# Substitutions in a minibinder against mRNA interferase

The target was an mRNA interferase: MSKLLANTYKICPQSFPRQGEIYKVYFSKKGKEIGKIRPALVISNNAQNEYDNQIIVAPLTSEPEEMIKERPFTVLITKNKSNSLEKDSKILLNRVQTIDIKLRLRNYVGYASLEIIKQAQEALKIVFDWE

The starting minibinder was: SIEEGAYDLYHELAFAGAEVMQGRLERIVEENPGLSEEEVERVQRALQRINDRFVRLLDRMMASGALAAVVEEARRQ

Predicted complex (target, then binder):
Amino acid sequence: MSKLLANTYKICPQSFPRQGEIYKVYFSKKGKEIGKIRPALVISNNAQNEYDNQIIVAPLTSEPEEMIKERPFTVLITKNKSNSLEKDSKILLNRVQTIDIKLRLRNYVGYASLEIIKQAQEALKIVFDWE
Amino acid sequence: SIEEGAYDLYHELAFAGAEVMQGRLERIVEENPGLSEEEVERVQRALQRINDRFVRLLDRMMASGALAAVVEEARRQ
Repeated sequence: MSKLLANTYKICPQSFPRQGEIYKVYFSKKGKEIGKIRPALVISNNAQNEYDNQIIVAPLTSEPEEMIKERPFTVLITKNKSNSLEKDSKILLNRVQTIDIKLRLRNYVGYASLEIIKQAQEALKIVFDWE
Repeated sequence: SIEEGAYDLYHELAFAGAEVMQGRLERIVEENPGLSEEEVERVQRALQRINDRFVRLLDRMMASGALAAVVEEARRQ
């Protein structure tokens, strides 16, 4: 099937984005830079994800400068079959953003393991200074 | 753990269901080259509704512990 047909007529595995899923997200950048599509982890709870038009995501990066840093508010995610990532990445819990689903959410990529979700939640406790 | 297995099973089934429906959509389009874009879109929406109902079943099986029970049984064999 052609790439155009595949992009136009895709069946989504979920009717709404679920906590722990990874999607391509269009992130608008200010200034003269073109907006960037990056993978992002859905971190908001599923009640918000189902019933709101906005969700909260944490972006992923594979940039070498970020990959060498060891920070308690980032989480290493190793590419595997479940998450379908192209590269090992870090989830940046200090850069969470609320995004509009219709405007920003793009293709489903895969899902993170429960272990990664738990690590992301621990990182968020650090970001928000919770015990 | 059983919890991790149930979580994995849930997502594997949701993805497999979408793949089955995607395969059906692709076959319908290939077998019916005269369909307009609007007609293909209507078929896609119908298949998406079927998949969404399947996912709702998976949600109930997760909440009830049925998926965890499947994982537990499979690991004993």

However plausible they seem, the structures and binding effects described here were computed, and none was measured.

## The target's N-terminal stretch

In terms of binding the target, valine 29 to alanine presumably left the binder on par with the starting design, which served as the template. In the binder's first helix, Val29 had no consistent partner, whereas the alanine touched the target's Ser2. The binder's Asn32 and Pro33 also formed backbone hydrogen bonds to that serine. Chain ends are often mobile, so these contacts may have been worth little. Valine was retained.

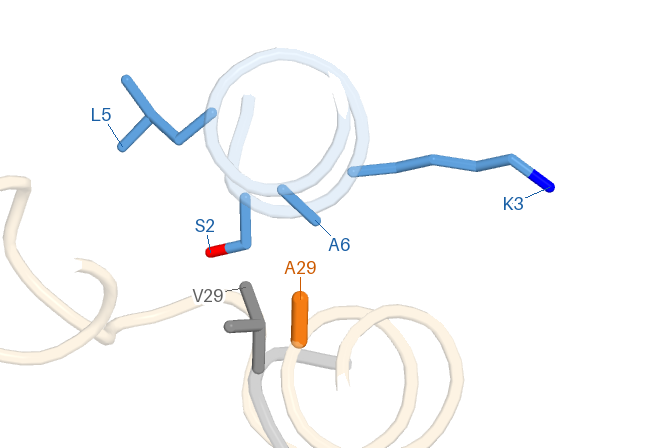
Valine 29 to alanine near the target's Ser2, Lys3, Leu5 and Ala6, with the old side chain gray, the new one orange and target residues blue. Here and below, any dashes link polar atoms that lie close in one sampled model; the text counts only contacts that most of the models share.

Leucine 25 to phenylalanine was evaluated next, and the mutant was predicted to bind about as tightly as the template. The binder's Leu25, one turn earlier in that helix, only grazed the target's Tyr9, while the larger ring lay against both Tyr9 and Ala6. The added contact brought no evident benefit, and leucine stayed.

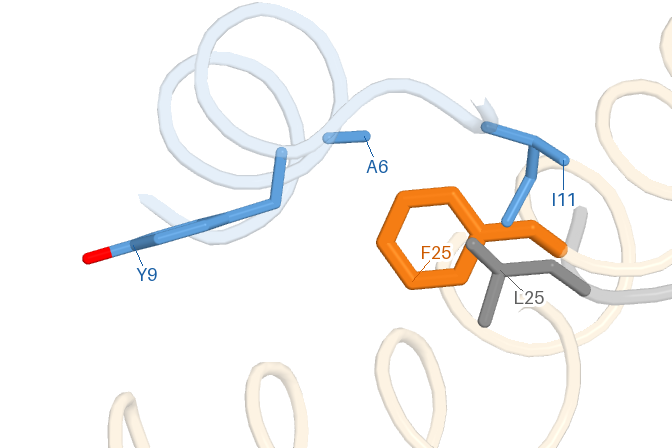
Leucine 25 to phenylalanine, with the target's Ala6, Tyr9 and Ile11.

The predicted affinity of the glutamine 44 to tyrosine mutant, set against the template, came out ahead. From the binder's second helix, Gln44 had rested on the target's Tyr9 and Ile11 and hydrogen-bonded to the Lys10 backbone. Tyrosine preserved all of this and also packed against Lys10, while the binder's Gln22 gained a hydrogen bond to the target's Tyr9 backbone. A broad ring with a polar tip probably suited a loop offering both nonpolar side chains and exposed backbone. This mutant became the template.

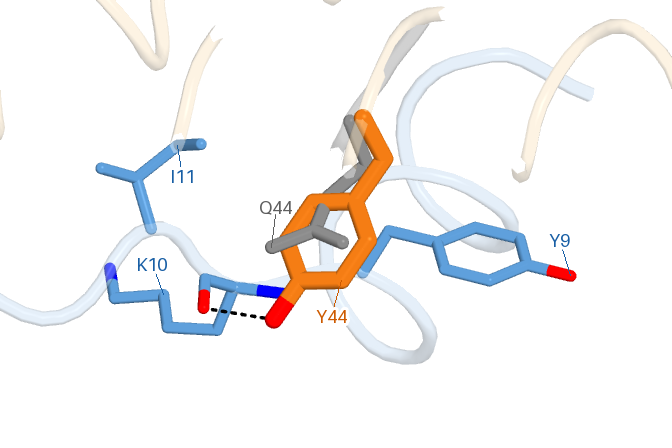
Glutamine 44 to tyrosine, with the target's Tyr9, Lys10 and Ile11.

## The loop from Pro13 to Arg18

Valine 55 to leucine presumably made the binder inferior to the template in binding the target. Val55, in the second helix, had only brushed the target's Pro13, Gln14 and Arg18. Leucine pressed against Pro13, Gln14 and Ser15, but the binder's Tyr10 lost its hydrogen bond to the target's Gln14 while gaining packing against Arg18. Leucine's forked end may have crowded this polar arrangement, and it was not kept.

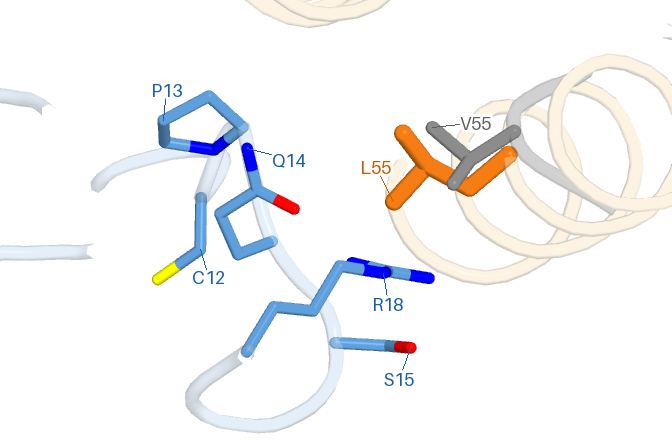
Valine 55 to leucine, with the target's Cys12, Pro13, Gln14, Ser15 and Arg18.

With aspartate 52 to serine, the resulting binder was expected to hold the target more loosely than the template did. The binder's Asp52 had sat against the target's Ser15, which the shorter serine hardly reached, and the binder's Tyr10 again leaned on the target's Arg18. Lost contact, or lost negative charge near a basic target segment, could explain the decline. Aspartate remained.

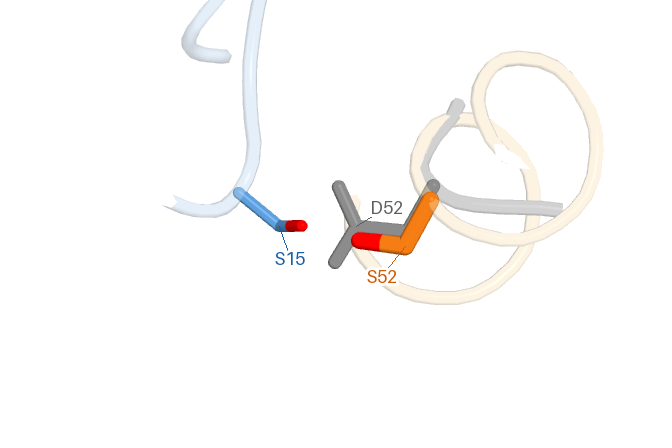
Aspartate 52 to serine, with the target's Ser15.

For alanine 18 to phenylalanine, the computed affinity fell behind the template's. Ala18, in the first helix, had fitted against the target's Ile11 and Pro13. The ring added Cys12, and new contacts appeared elsewhere, including packing of the binder's Leu25 and Glu26 on the target's Leu5. However, the binder's Met21 and Gln22 came away from the target's Ile11, and its Gln48 lost a hydrogen bond to the target's Cys12 backbone. The bulk seemingly pushed the loop out of position, and alanine was retained.

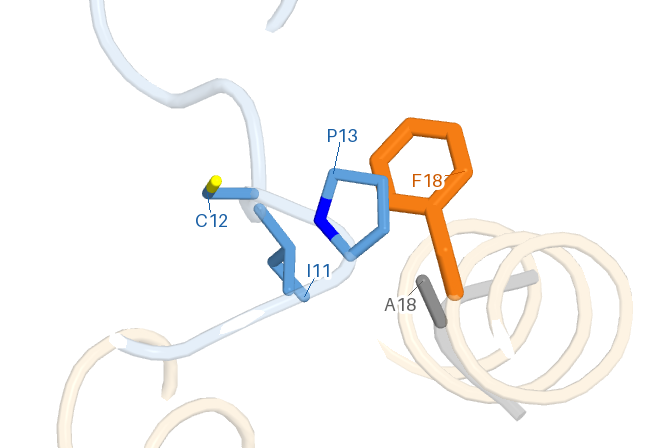
Alanine 18 to phenylalanine, with the target's Ile11, Cys12 and Pro13.

As a partner for the target, the binder with valine 55 to isoleucine was presumably superior to the template. Valine's glancing contacts gave way to firm packing on the target's Pro13, and the binder's Tyr10 kept its hydrogen bonds. Isoleucine weighs the same as leucine but branches next to the backbone, like valine, so shape probably let it fill the gap without disturbing its neighbors. The template now carried Tyr44 and Ile55.

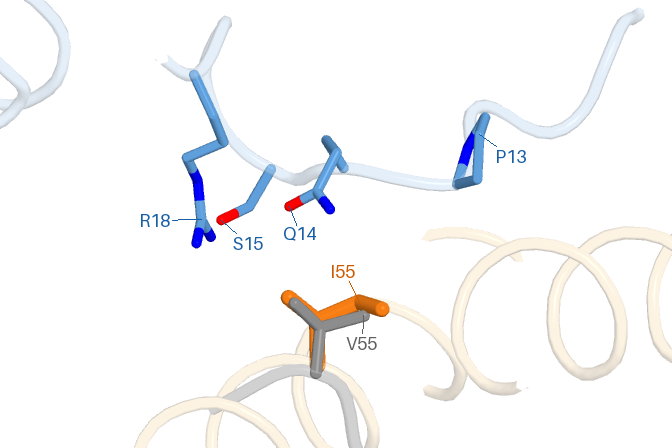
Valine 55 to isoleucine, with the target's Pro13, Gln14, Ser15 and Arg18.

When alanine 18 to isoleucine was evaluated, the mutant was modelled as a far looser binder than the template. Isoleucine extended alanine's contacts with the target's Ile11 and Pro13 to Cys12 and Tyr108. Despite some new packing elsewhere, the binder's Asp8 and Tyr10 lost their respective hydrogen bonds to the target's Tyr111 and Gln14, and its Tyr7 left the target's Ile117. As with phenylalanine, a larger residue apparently unseated other parts of the interface. Alanine stayed.

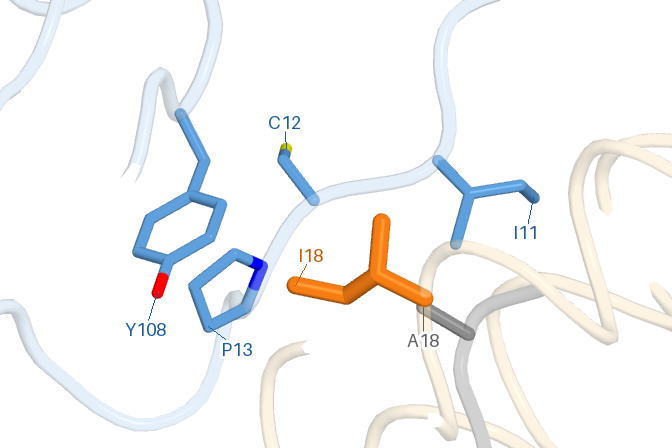
Alanine 18 to isoleucine, with the target's Ile11, Cys12, Pro13 and Tyr108.

The aspartate 59 to serine mutant came out far behind the template in predicted affinity. Asp59, in the second helix, had formed a salt bridge with the target's Arg18. Serine, short and uncharged, scarcely met the arginine, and new packing from the binder's Tyr10 evidently did not compensate. The charge pair appeared to be an anchor, and aspartate was kept.

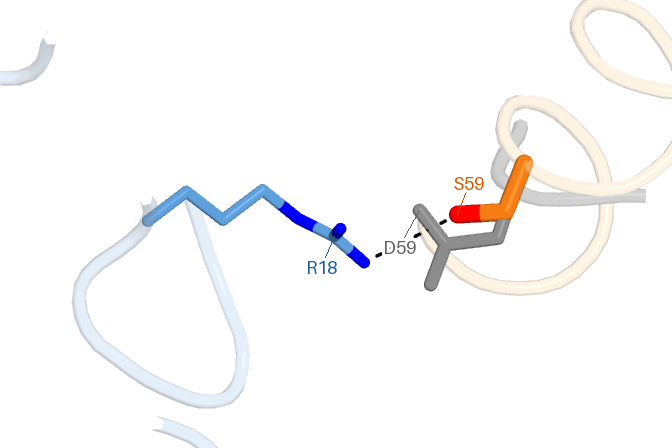
Aspartate 59 to serine, with the target's Arg18.

## Around the target's Tyr9, Ile11 and Cys12

Glutamine 48 to leucine presumably left the binder greatly inferior to the template at engaging the target. The binder's Gln48 had packed against the target's Ile11 and Cys12 and hydrogen-bonded to the Cys12 backbone. Leucine kept only the Ile11 contact, and the binder's Gln22 stopped packing on the target's Lys10 and Ile11. A hydrocarbon side chain cannot satisfy backbone polar groups, which likely explains why glutamine fared better. It remained in place.

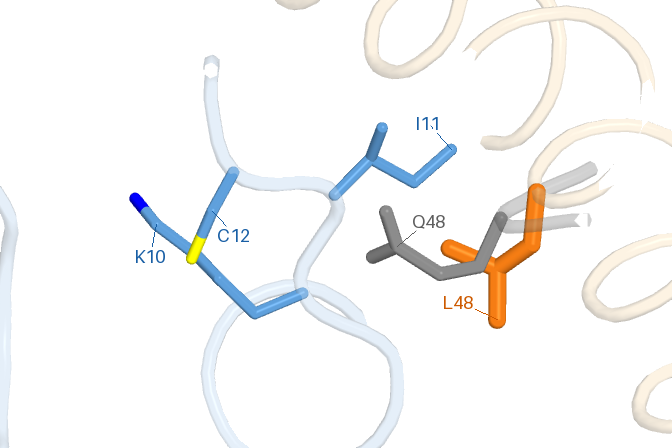
Glutamine 48 to leucine, with the target's Lys10, Ile11 and Cys12.

The next substitution was asparagine 51 to lysine, and the mutant was predicted to be as tight a binder as the template. Like the binder's Asn51, lysine touched the target's Ile11 and bonded to the Cys12 backbone, and it also reached the Gln14 backbone. That gain may have been offset by packing lost between the binder's Glu4, Tyr7 and Gln22 and the target's Leu114, Ile117 and Ile11, respectively. Asparagine was retained.

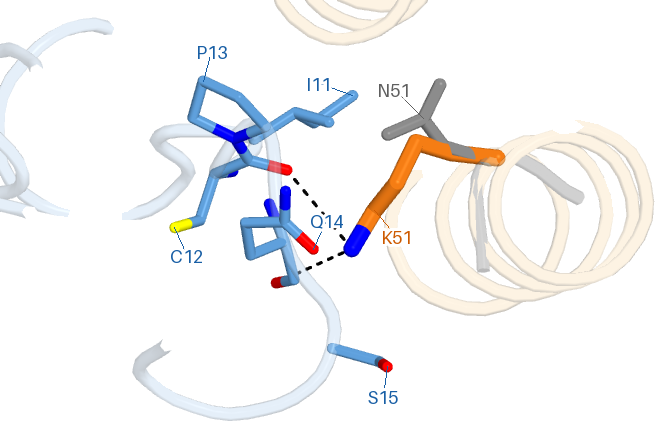
Asparagine 51 to lysine, with the target's Ile11, Cys12, Pro13, Gln14 and Ser15.

Set against the template, the computed affinity of the tyrosine 44 to leucine mutant trailed by a wide margin. Leucine still met the target's Tyr9 and Ile11, but gave up both the packing and the backbone hydrogen bond at Lys10. The binder's Gln48 also slipped off the target's Ile11, and its Asp8 lost the bond to the target's Tyr111. Glutamine and tyrosine had both bonded to Lys10, suggesting that nonpolar bulk alone was insufficient here. Tyrosine stayed.

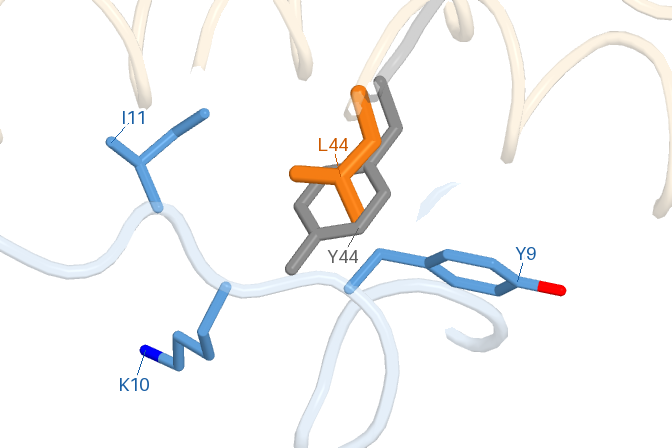
Tyrosine 44 to leucine, with the target's Tyr9, Lys10 and Ile11.

Leucine 25 to phenylalanine, now tested alongside Tyr44 and Ile55, presumably made the binder inferior to the template in binding. As before, a faint contact with the target's Tyr9 became packing against Ala6 and Tyr9, so the contacts did not explain the different outcome. A substitution neutral in one background need not be neutral in another, and leucine was again kept.

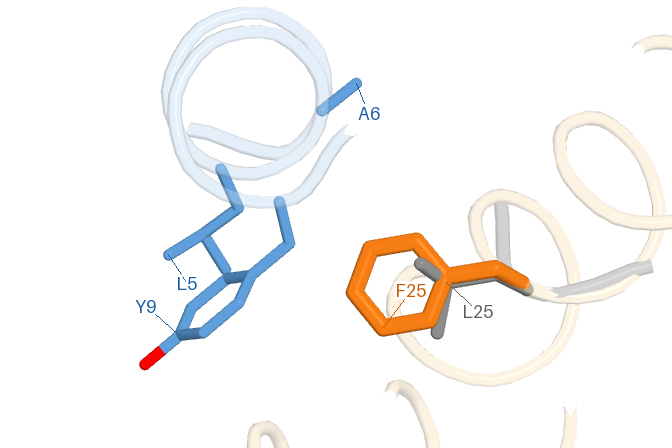
Leucine 25 to phenylalanine, with the target's Leu5, Ala6 and Tyr9.

Evaluating methionine 21 to arginine gave a binder expected to be much looser than the template. Met21, in the first helix, had lain against the target's Ile11, whereas arginine found no lasting partner. The binder's Gln22 lost its packing on the target's Lys10, and its Asp8 again lost the bond to the target's Tyr111. A charged group was probably a poor match for isoleucine's nonpolar surface, and methionine remained.

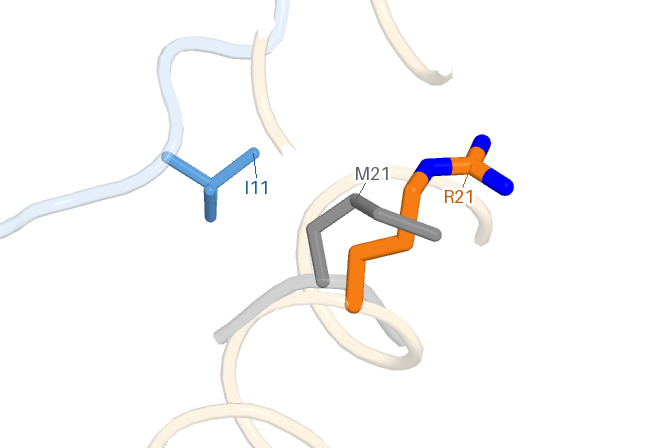
Methionine 21 to arginine, with the target's Ile11.

## The flanks of the interface

The modelled affinity of the phenylalanine 15 to glutamate mutant came out ahead of the template's. Phe15, in the first helix, had made only marginal contact with the target's Pro13. Glutamate both packed against the target's Tyr108 and hydrogen-bonded to it, and the binder's His11 gained a hydrogen bond to the target's Glu21. Trading an underused ring for a good hydrogen-bond acceptor plausibly accounted for the gain. Glu15 joined Tyr44 and Ile55 in the template.

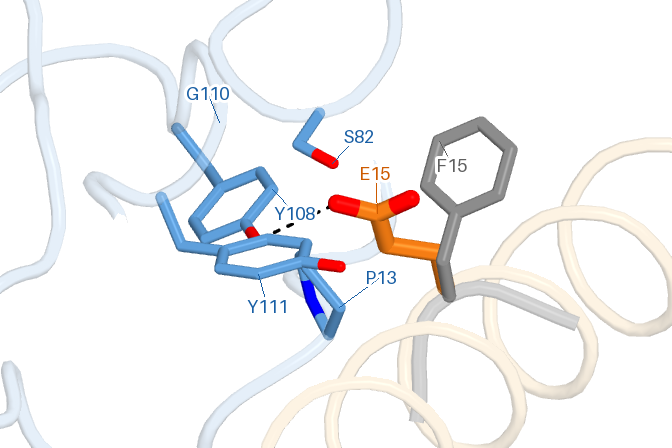
Phenylalanine 15 to glutamate, with the target's Pro13, Ser82, Tyr108, Gly110 and Tyr111.

In its hold on the target, the binder with glutamate 4 to serine was presumably level with the template. Both side chains, near the start of the first helix, merely skimmed the target's Leu114, so there seemed little to gain or lose. Glutamate was left in place.

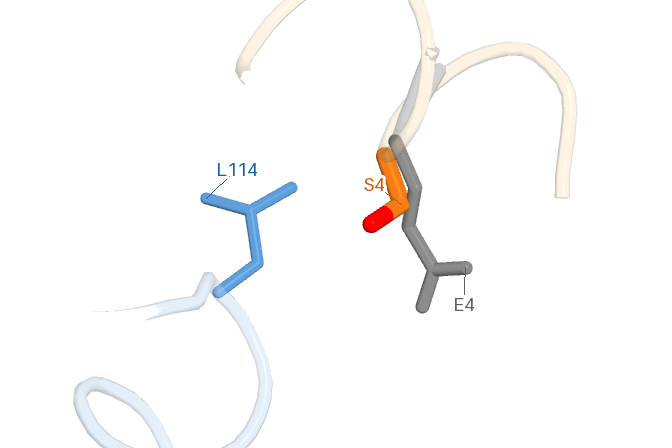
Glutamate 4 to serine, with the target's Leu114.

With tyrosine 10 to lysine, the prediction was for a looser binder than the template. The binder's Tyr10 had packed on the target's Gln14 and hydrogen-bonded to both Gln14 and Arg18. Lysine lost these contacts and brought a positive charge close to Arg18, where repulsion probably added to the cost. The binder's His11 also ceased packing against the target's Glu21. Tyrosine was kept.

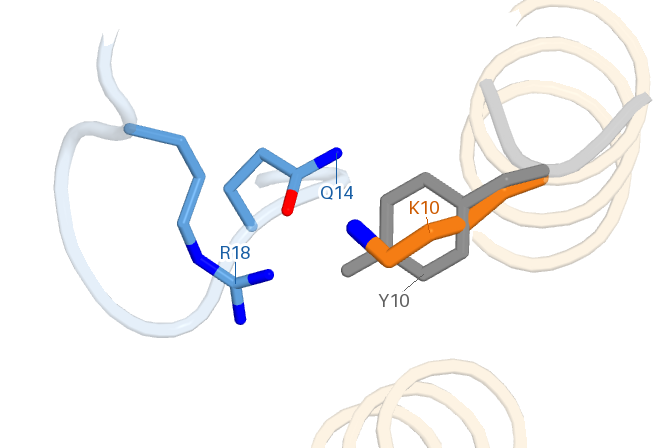
Tyrosine 10 to lysine, with the target's Gln14 and Arg18.

The predicted affinity of the glutamate 41 to lysine mutant came out even with the template's. Either side chain rested on the target's Tyr9 from the second helix, suggesting that charge mattered little there. The binder's Glu37 picked up contacts with the target's Leu5 and Tyr9 to no evident advantage, and the template stood.

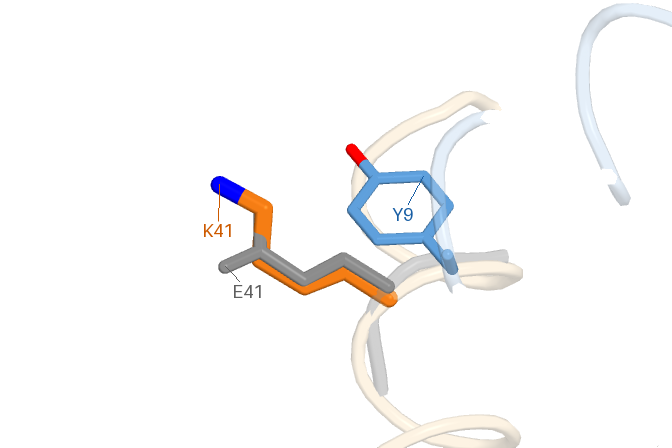
Glutamate 41 to lysine, with the target's Tyr9.

## The interface as a whole

The best design combined glutamine 44 to tyrosine, valine 55 to isoleucine and phenylalanine 15 to glutamate. It was predicted to bind far better than the starting design, with a confidently modelled interface.

Its sequence was: SIEEGAYDLYHELAEAGAEVMQGRLERIVEENPGLSEEEVERVYRALQRINDRFIRLLDRMMASGALAAVVEEARRQ

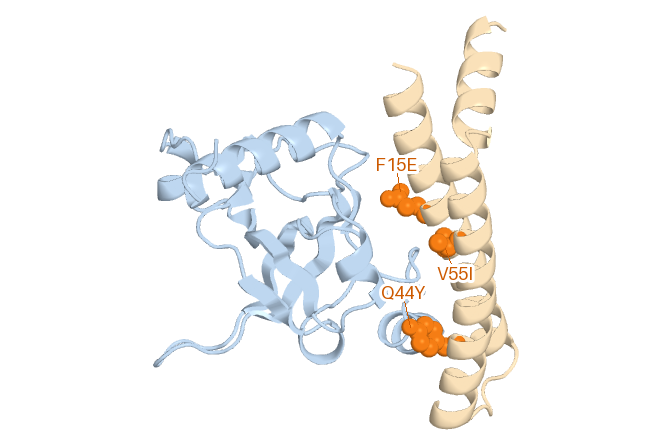
The final complex, with the target pale blue, the binder pale orange and the side chains that differ from the start as orange spheres.

The predictions favored a binder that held the target's Tyr9 to Arg18 stretch with both close packing and hydrogen bonds. On the binder, that meant tyrosine at 44 and glutamine at 48 for the loop's backbone, with a hydrogen-bond donor, asparagine or lysine, at 51. Nonpolar contacts were best supplied by methionine at 21, a small alanine at 18 and isoleucine at 55. Tyr10 and Asp59 suited the target's Arg18, Asp52 its Ser15, and Glu15 its Tyr108. The binder's Tyr7, Asp8, His11 and Gln22 also supported the modelled interface but were never varied, while positions 4, 29 and 41 tolerated the substitutions tried.

The predictions argued against bulk at binder position 18, phenylalanine at 25 in the later background, leucine at 44, 48 or 55, serine at 52 or 59, and positive charge at 10 or 21. They favored added contact only where the existing hydrogen bonds and packing survived.